Side-chain swaps in a nanobody directed at urease subunit gamma

The target is urease subunit gamma from Yersinia rohdei: MQLTPREVEKLMIYTLSDVAFKRKARGLKLNYPEAVSIITVTALEGARDGKSLEDVMKEASKVLTKDDVMEGVADLIPNVQVEAIFTDGSRLVTVHDPIK

The starting binder is a nanobody: DVQLVESGGGLVQPGGSLRLSCAASGRTFSSYILGWFRQAPGKEREFIGAISAFSIIKYYALSEYGRFTISRDNSKNTLYLQMNSLRPEDTAVYYCAANLDIPPLRVGEAQYWGQGTLVTVSS

The predicted pose of the binder on its target:
Amino acid sequence: MQLTPREVEKLMIYTLSDVAFKRKARGLKLNYPEAVSIITVTALEGARDGKSLEDVMKEASKVLTKDDVMEGVADLIPNVQVEAIFTDGSRLVTVHDPIK
Amino acid sequence: DVQLVESGGGLVQPGGSLRLSCAASGRTFSSYILGWFRQAPGKEREFIGAISAFSIIKYYALSEYGRFTISRDNSKNTLYLQMNSLRPEDTAVYYCAANLDIPPLRVGEAQYWGQGTLVTVSS
């Protein structure tokens, strides 16, 4: 199976998020790449599930709290946009201050 | 080597719009995280935002997220910054950067820099 470079980028994000979710379940504090991967995958999966843009934005903004991440990580992620494919096409999911 | 050349700067009135371009030459453009920075007179260079190699993720400084949009066209080896609702405070030299570390929040963490393009917002 041949993957485009964009598909490889997405696969790496999903792989990191799987590791990050397992670490979170064990009570480990997440680093910056792990936190971003969870936020990103939450948005990608919500769009794939057929949820509305508004619902996906809400879910991605709630998936992590400051207790889930290492000290200082939340301050490094003030705004993230994820390009996700919804039922009516590609849209940007904007997640403001995603770790509270 | 990667060479980065910004263009599209100039004088614009408050409330106006401007689109900056950054043309890249040399090594594979599509493998880099790219970003925009700016430096106002007498201030330190500040991060505006960055975009992943294939645009899946964009990062913005909170103060700019509503007015500025980063995009890239890997087929043209070009990075863009669309700036809307410009204010006098946006007056600065704007720099593109390549091979940013994640998080792209420090000037010393980008490996390649352009020479900058001046944007002046004044009535």

The site on the target includes two helical stretches, Pro5 to Leu16 and Tyr32 to Thr40, along with Leu76, Pro78 and the strand from Asn79 to Glu83. The binder's CDR2 loop lies against the helices and pairs with the strand, while CDR3 reaches target Tyr32 and Leu76. Numbering is sequential along each chain and follows no antibody scheme, and every swap is in the binder. All structures and outcomes here come from computational prediction, not measurement.

What happens with methionine in place of Leu34, arginine in place of Lys58, phenylalanine in place of Pro103 and leucine in place of Pro104? Leu34 has no steady target contact, and Lys58 pairs its backbone with target Gln81. Pro103 rests on target Tyr32, which Pro104 only grazes.

Result: The modelled interface improves greatly, and this mutant becomes the parent sequence. Phe103 meets target Ile13, Leu16, Pro33 and Val36, while Leu104 lies against target Tyr32. Arg58 keeps the backbone pairing and adds a salt bridge to target Glu83, and Met34 stays out of contact. Covering the hydrophobic patch between the helices probably helps, although the four swaps cannot be credited separately.

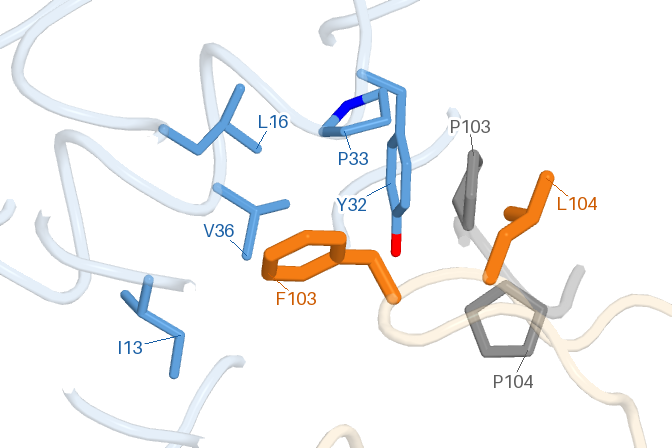
Phenylalanine in place of Pro103 and leucine in place of Pro104 near target Ile13, Leu16, Tyr32, Pro33 and Val36, with old side chains gray, new ones orange and target residues blue. These views use one predicted model apiece and draw its polar contacts as dashes; a bond that most other predictions lack is treated as absent in the text.

How does the binder fare with leucine in place of Ile102 and tyrosine in place of Leu104? These CDR3 residues touch target Met12 and Tyr32, respectively.

Result: The pair is computed to be unfavorable and is dropped. Both new side chains keep the same partners, while binder Tyr60 changes how it hydrogen-bonds to target Asn79. The contacts offer no clear explanation.

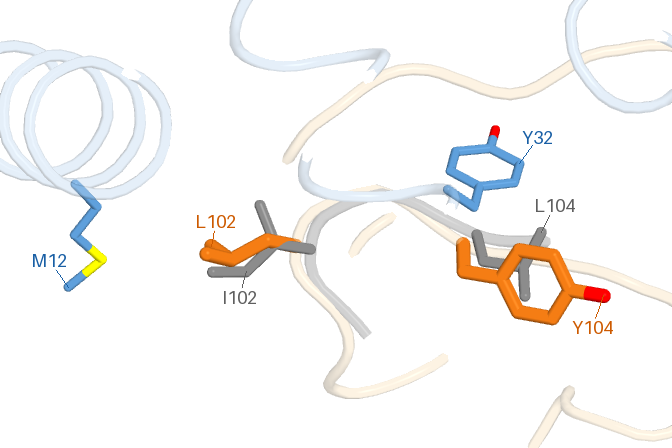
Leucine in place of Ile102 and tyrosine in place of Leu104, with target Met12 and Tyr32.

What follows from alanine in place of Ser52 and tyrosine in place of Phe54, both in CDR2? Ser52 hydrogen-bonds to target Glu9. Phe54 lies across target Pro5, Arg6 and Glu9, with backbone hydrogen bonds to the last two.

Result: The swaps are predicted to be harmful, so the parent sequence stands. Tyr54 preserves the old contacts, but Ala52 only brushes target Glu9. Losing the serine hydroxyl, and its hydrogen bond, is the likelier cause.

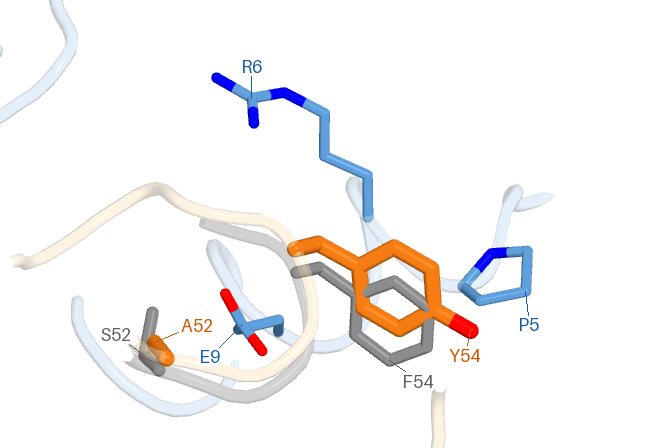
Alanine in place of Ser52 and tyrosine in place of Phe54, with target Pro5, Arg6 and Glu9.

What is the effect of tyrosine in place of both Ala53 and Ser55? Ala53 makes a backbone hydrogen bond to target Glu9, and Ser55 lightly touches target Arg6, Glu9 and Glu83.

Result: The modelled interface deteriorates sharply, and the mutant is set aside. It cannot be placed reliably on the target, so its contacts are unknown. Two large rings may crowd a turn that sits close to the helix.

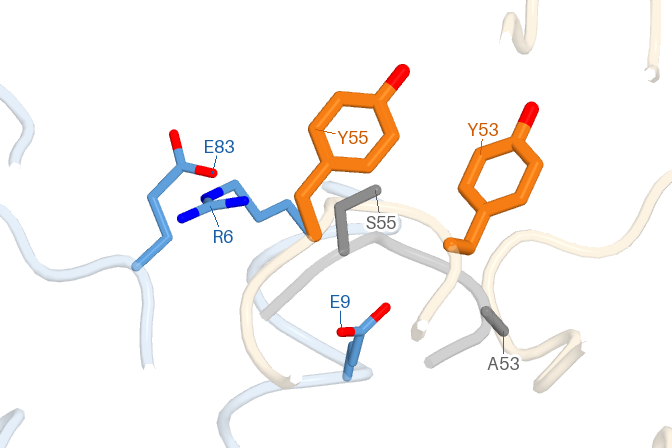
Tyrosine in place of Ala53 and Ser55, with target Arg6, Glu9 and Glu83.

What does tryptophan in place of Arg106 do? This CDR3 arginine rests against target Leu76.

Result: The swap is computed to be unfavorable and is not kept. Trp106 still meets target Leu76, but binder Ile102 loses target Met12 and binder Phe103 loses target Ile13. The bulky ring may shift the rest of the loop.

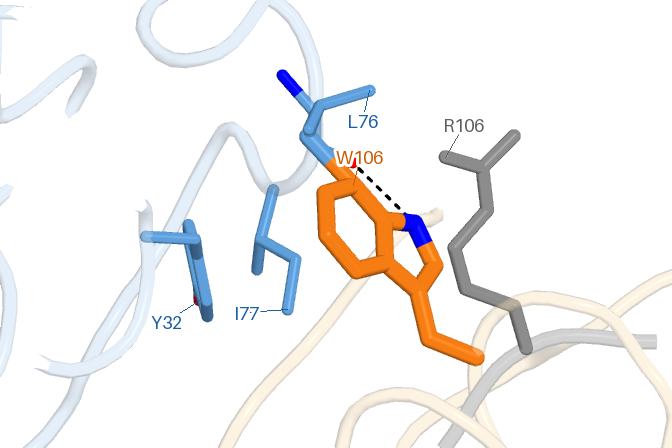
Tryptophan in place of Arg106, with target Tyr32, Leu76 and Ile77.

How does the interface respond to tryptophan in place of both Phe54 and Ser55? Phe54 covers target Pro5, Arg6 and Glu9, while Ser55 makes only glancing contacts.

Result: This mutant is predicted to be very harmful and is discarded. Both tryptophans reach target Arg6, but position 54 loses its backbone hydrogen bond to that residue and its packing against target Glu9. The added bulk probably keeps the turn from seating closely.

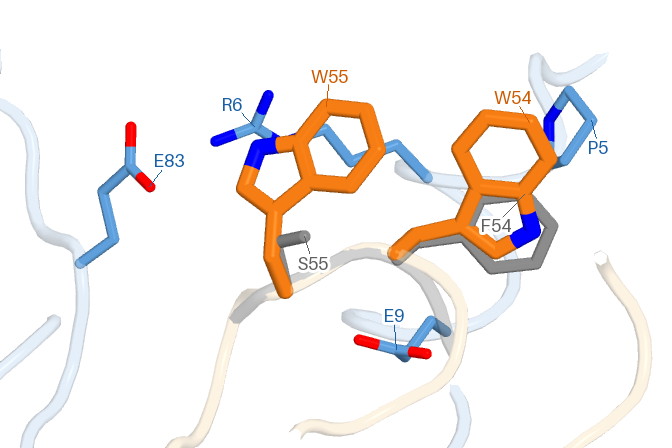
Tryptophan in place of Phe54 and Ser55, with target Pro5, Arg6, Glu9 and Glu83.

What happens with methionine in place of both Phe54 and Tyr59? Phe54 sits on target Pro5, Arg6 and Glu9, and Tyr59, further along CDR2, touches target Val36, Pro78 and Val80.

Result: The modelled interface improves, and both swaps enter the parent sequence. Met54 retains the old contacts, Met59 meets target Tyr32, Ile77 and Pro78, and the binder's framework Tyr65 gains contact with target Thr94 and a hydrogen bond to target His96. Flexible nonpolar chains may settle more easily than rings, though either swap could be responsible.

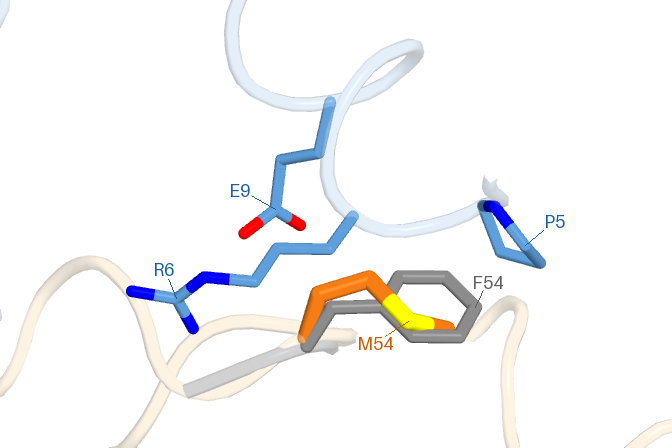
Methionine in place of Phe54, with target Pro5, Arg6 and Glu9.

What comes of tyrosine in place of Arg58? The arginine lies against target Gln81, pairs with its backbone and forms a salt bridge to target Glu83.

Result: The swap is computed to be strongly unfavorable, so arginine stays. No dependable arrangement of the complex emerges. Tyrosine removes the positive charge near target Glu83, and its rigid ring may also fit poorly beside the strand.

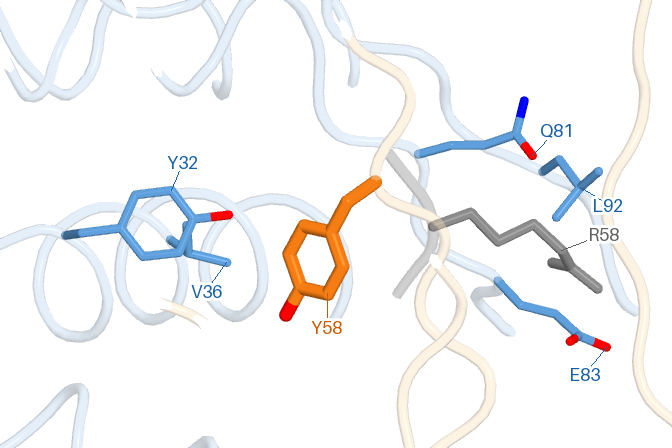
Tyrosine in place of Arg58, with target Gln81, Glu83 and Leu92.

What is the joint effect of lysine in place of Ser52, arginine in place of Leu105, tryptophan in place of Arg106 and tyrosine in place of Val107? Ser52 hydrogen-bonds to target Glu9. In CDR3, Leu105 grazes target Tyr32, Arg106 grazes target Tyr32 and Leu76, and Val107 has no lasting contact.

Result: Together they are predicted to be very harmful, and the parent sequence is unchanged. The binder's placement becomes uncertain. Lysine may be too long for the serine's spot despite its complementary charge, but the four swaps obscure one another.

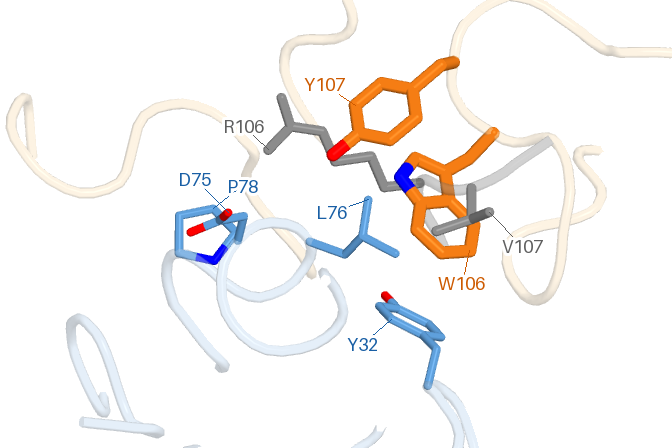
Tryptophan in place of Arg106 and tyrosine in place of Val107, with target Tyr32, Asp75, Leu76 and Pro78.

How does glutamate in place of Met54 fare? The methionine lies along target Pro5, Arg6 and Glu9.

Result: The swap is predicted to be harmless, but it brings no clear gain and is not adopted. Glu54 keeps the same packing and backbone hydrogen bonds. This suggests that the position depends more on backbone placement than on a hydrophobic side chain.

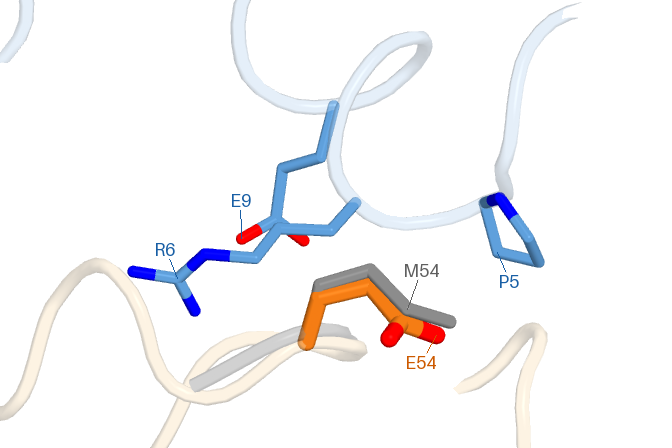
Glutamate in place of Met54, with target Pro5, Arg6 and Glu9.

What does arginine in place of Leu105 do alone? The leucine makes only slight contact with target Tyr32.

Result: The swap is computed to be favorable and joins the parent sequence. Arg105 lies against target Tyr32 and Leu76 and hydrogen-bonds to the latter's backbone. Its long stem and polar tip probably supply reach and bonding that leucine lacks. The earlier mutant containing it therefore likely suffered from the accompanying swaps.

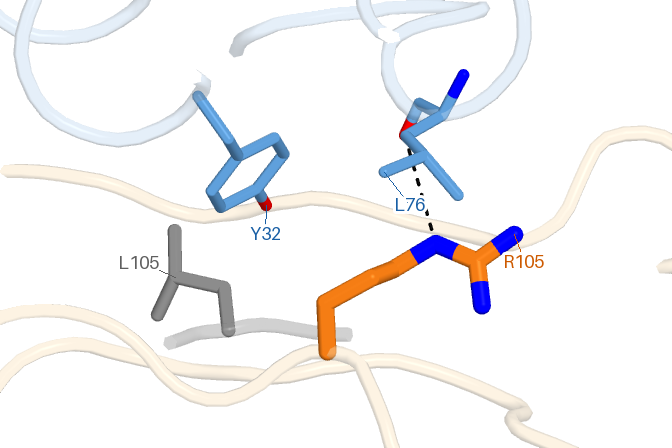
Arginine in place of Leu105, with target Tyr32 and Leu76.

What follows from glycine in place of Asp101? This CDR3 aspartate has no steady partner on the target.

Result: The modelled interface is essentially unchanged, and aspartate is retained. Gly101 also makes no steady contact, which may be why removing the charge matters little.

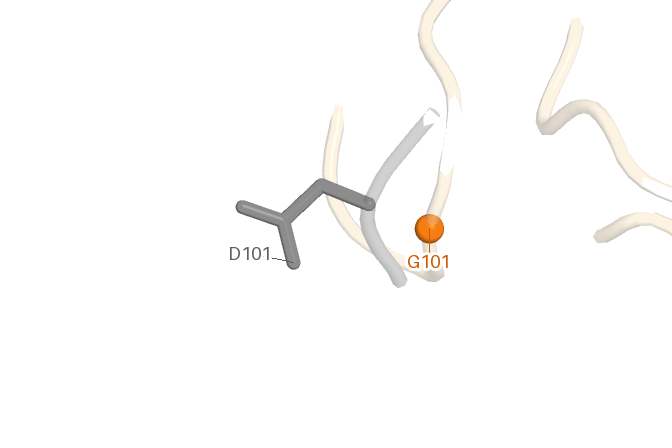
Glycine in place of Asp101, with no target residue near enough to show.

What happens with leucine in place of both Ala53 and Ile102? Ala53 makes a backbone hydrogen bond to target Glu9, and Ile102 touches target Met12.

Result: The pair is computed to be neutral and is not carried forward. Leu102 keeps its partner, and Leu53 brushes target Glu9 and Met12. Binder positions 53 and 56 lose their backbone hydrogen bonds to that glutamate, and the contacts do not explain why this costs so little.

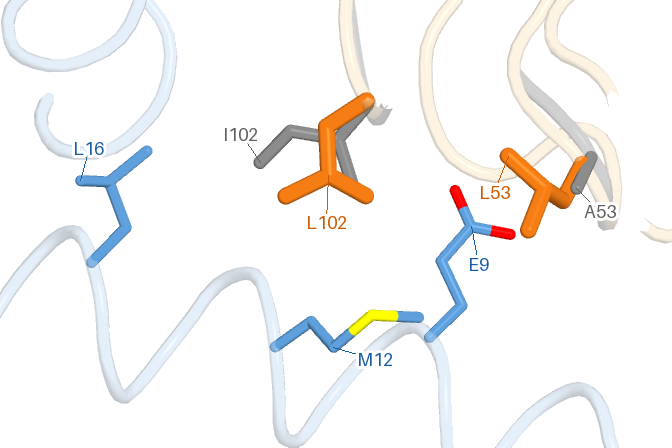
Leucine in place of Ala53 and Ile102, with target Glu9, Met12 and Leu16.

How does the binder fare with aspartate in place of Ser52 and proline in place of Arg106? Ser52 hydrogen-bonds to target Glu9, while Arg106 just reaches target Leu76.

Result: The modelled interface deteriorates greatly, and neither swap is kept. Pro106 still grazes its partner, but Asp52 puts a negative charge beside target Glu9, and binder Ala53, Met54 and Ile56 lose their backbone hydrogen bonds to it. Repulsion is the likely cause, although proline may contribute.

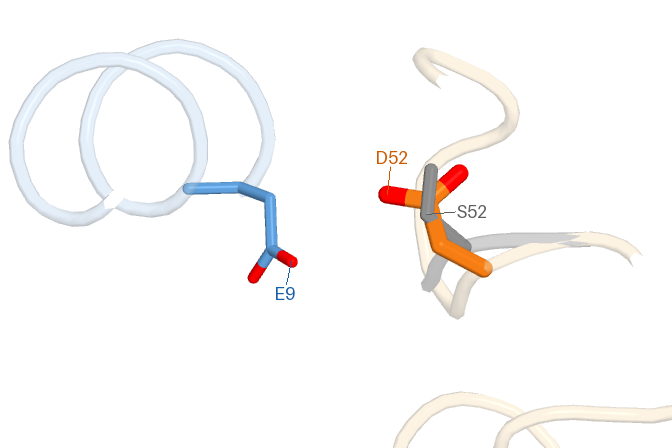
Aspartate in place of Ser52, with target Glu9.

What comes of leucine in place of Ser30, isoleucine in place of Ser55, proline in place of Ile57 and tyrosine in place of Phe103? Ser30 has no steady contact, and Ser55 skims target Glu9 and Glu83. Ile57 sits on target Ile13, Val36 and Thr40, and Phe103 on target Leu16, Tyr32, Pro33 and Val36.

Result: The combination is computed to be strongly unfavorable and is dropped. The prediction settles on no trustworthy placement. Proline could distort the segment that pairs with the target strand, and a tyrosine hydroxyl may suit the nonpolar patch poorly, but neither effect is isolated.

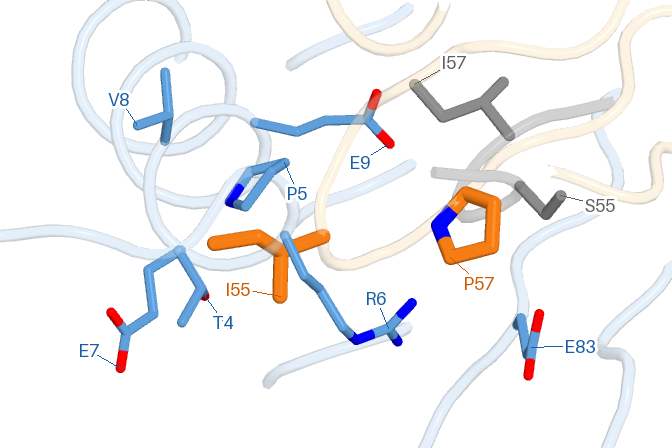
Isoleucine in place of Ser55 and proline in place of Ile57, with target Pro5, Arg6, Glu9 and Glu83.

What is the effect of aspartate in place of Ser52 with methionine in place of Phe103? The serine bonds to target Glu9, and the ring spans target Leu16, Tyr32, Pro33 and Val36.

Result: These swaps are predicted to be very harmful, and the parent sequence stands. Met103 holds only target Tyr32 and Pro33. Asp52 again sits beside target Glu9, and the same backbone hydrogen bonds disappear. Seeing this in both Asp52 mutants strengthens the case for charge repulsion.

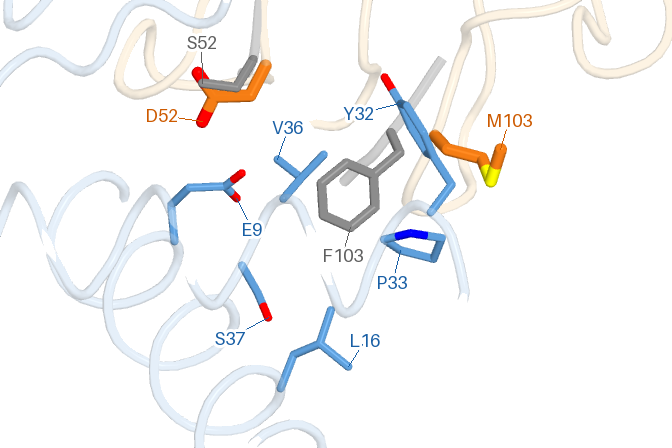
Aspartate in place of Ser52 and methionine in place of Phe103, with target Glu9, Leu16, Tyr32, Pro33 and Val36.

What happens with lysine in place of Met54, serine in place of Ile57, histidine in place of Arg58 and valine in place of Phe103? Met54 covers target Pro5, Arg6 and Glu9, Arg58 pairs with target Gln81, and Ile57 and Phe103 share the patch around target Val36.

Result: The modelled interface deteriorates severely, and the mutant is discarded. Its position on the target is too uncertain to read contacts from. Shrinking two hydrophobic side chains plausibly removes important packing, though the other swaps may also matter.

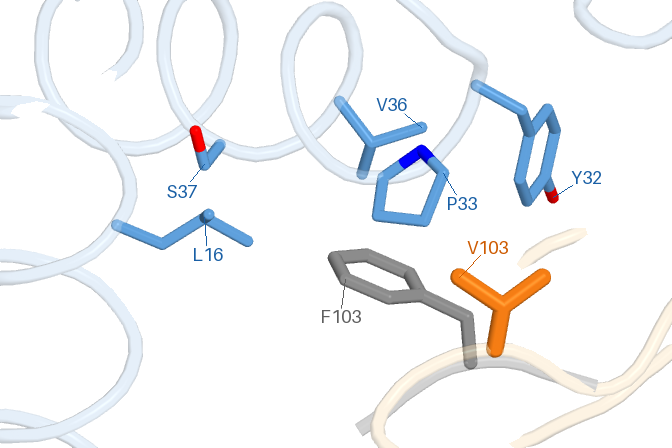
Valine in place of Phe103, with target Leu16, Tyr32, Pro33 and Val36.

What does aspartate in place of Ser30 do? This CDR1 serine makes no lasting contact with the target.

Result: The swap is predicted to be harmless, with no clear benefit, and serine stays. Asp30 only brushes target Pro5, probably too lightly to matter.

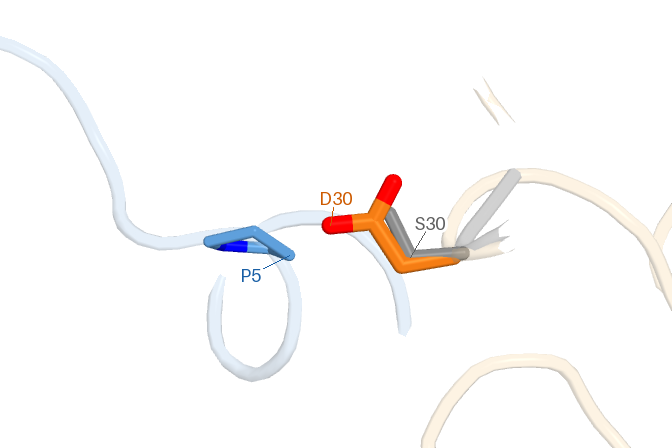
Aspartate in place of Ser30, with target Pro5.

The best design overall carries Met34, Met54, Arg58, Met59, Phe103, Leu104 and Arg105. Its interface is confidently modelled and is computed to be far more favorable than the starting one.

Its sequence is: DVQLVESGGGLVQPGGSLRLSCAASGRTFSSYIMGWFRQAPGKEREFIGAISAMSIIRMYALSEYGRFTISRDNSKNTLYLQMNSLRPEDTAVYYCAANLDIFLRRVGEAQYWGQGTLVTVSS

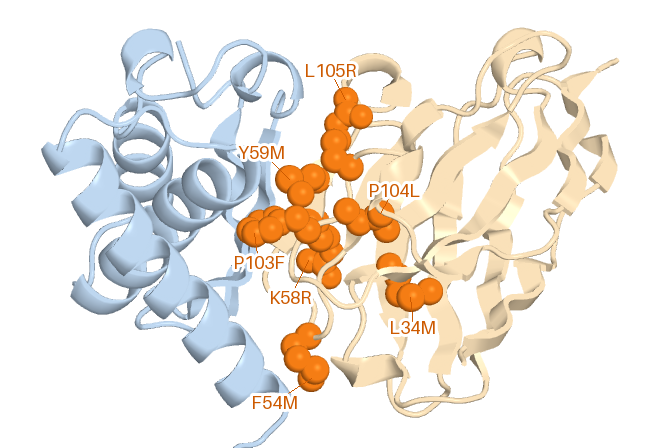
The whole final complex, with the target pale blue, the binder pale orange and side chains that differ from the start as orange spheres.

The predictions favor a binder whose CDR2 surrounds target Glu9 with hydrogen bonds, from a small, neutral Ser52 and the backbone at positions 53, 54 and 56. Position 54 accepts methionine or glutamate. Along the target strand, binder Ile56, Arg58 and Tyr60 make backbone hydrogen bonds with target Glu83, Gln81 and Asn79, respectively. Arginine is much preferred to tyrosine at 58, although its salt bridge does not persist in the final model.

On the helices, the favored design uses nonpolar side chains: binder Ile56, Ile57, Met59, Ile102 and Phe103 cover the surface around target Met12, Ile13, Leu16, Tyr32 and Val36. Binder Arg105 adds a long hydrogen-bond donor that reaches target Leu76. The predictions argue against a negative charge at 52, paired large rings within positions 53 to 55, and tryptophan at 106. Less directly, because those swaps always come with others, they also discourage replacing Ile57 or Phe103.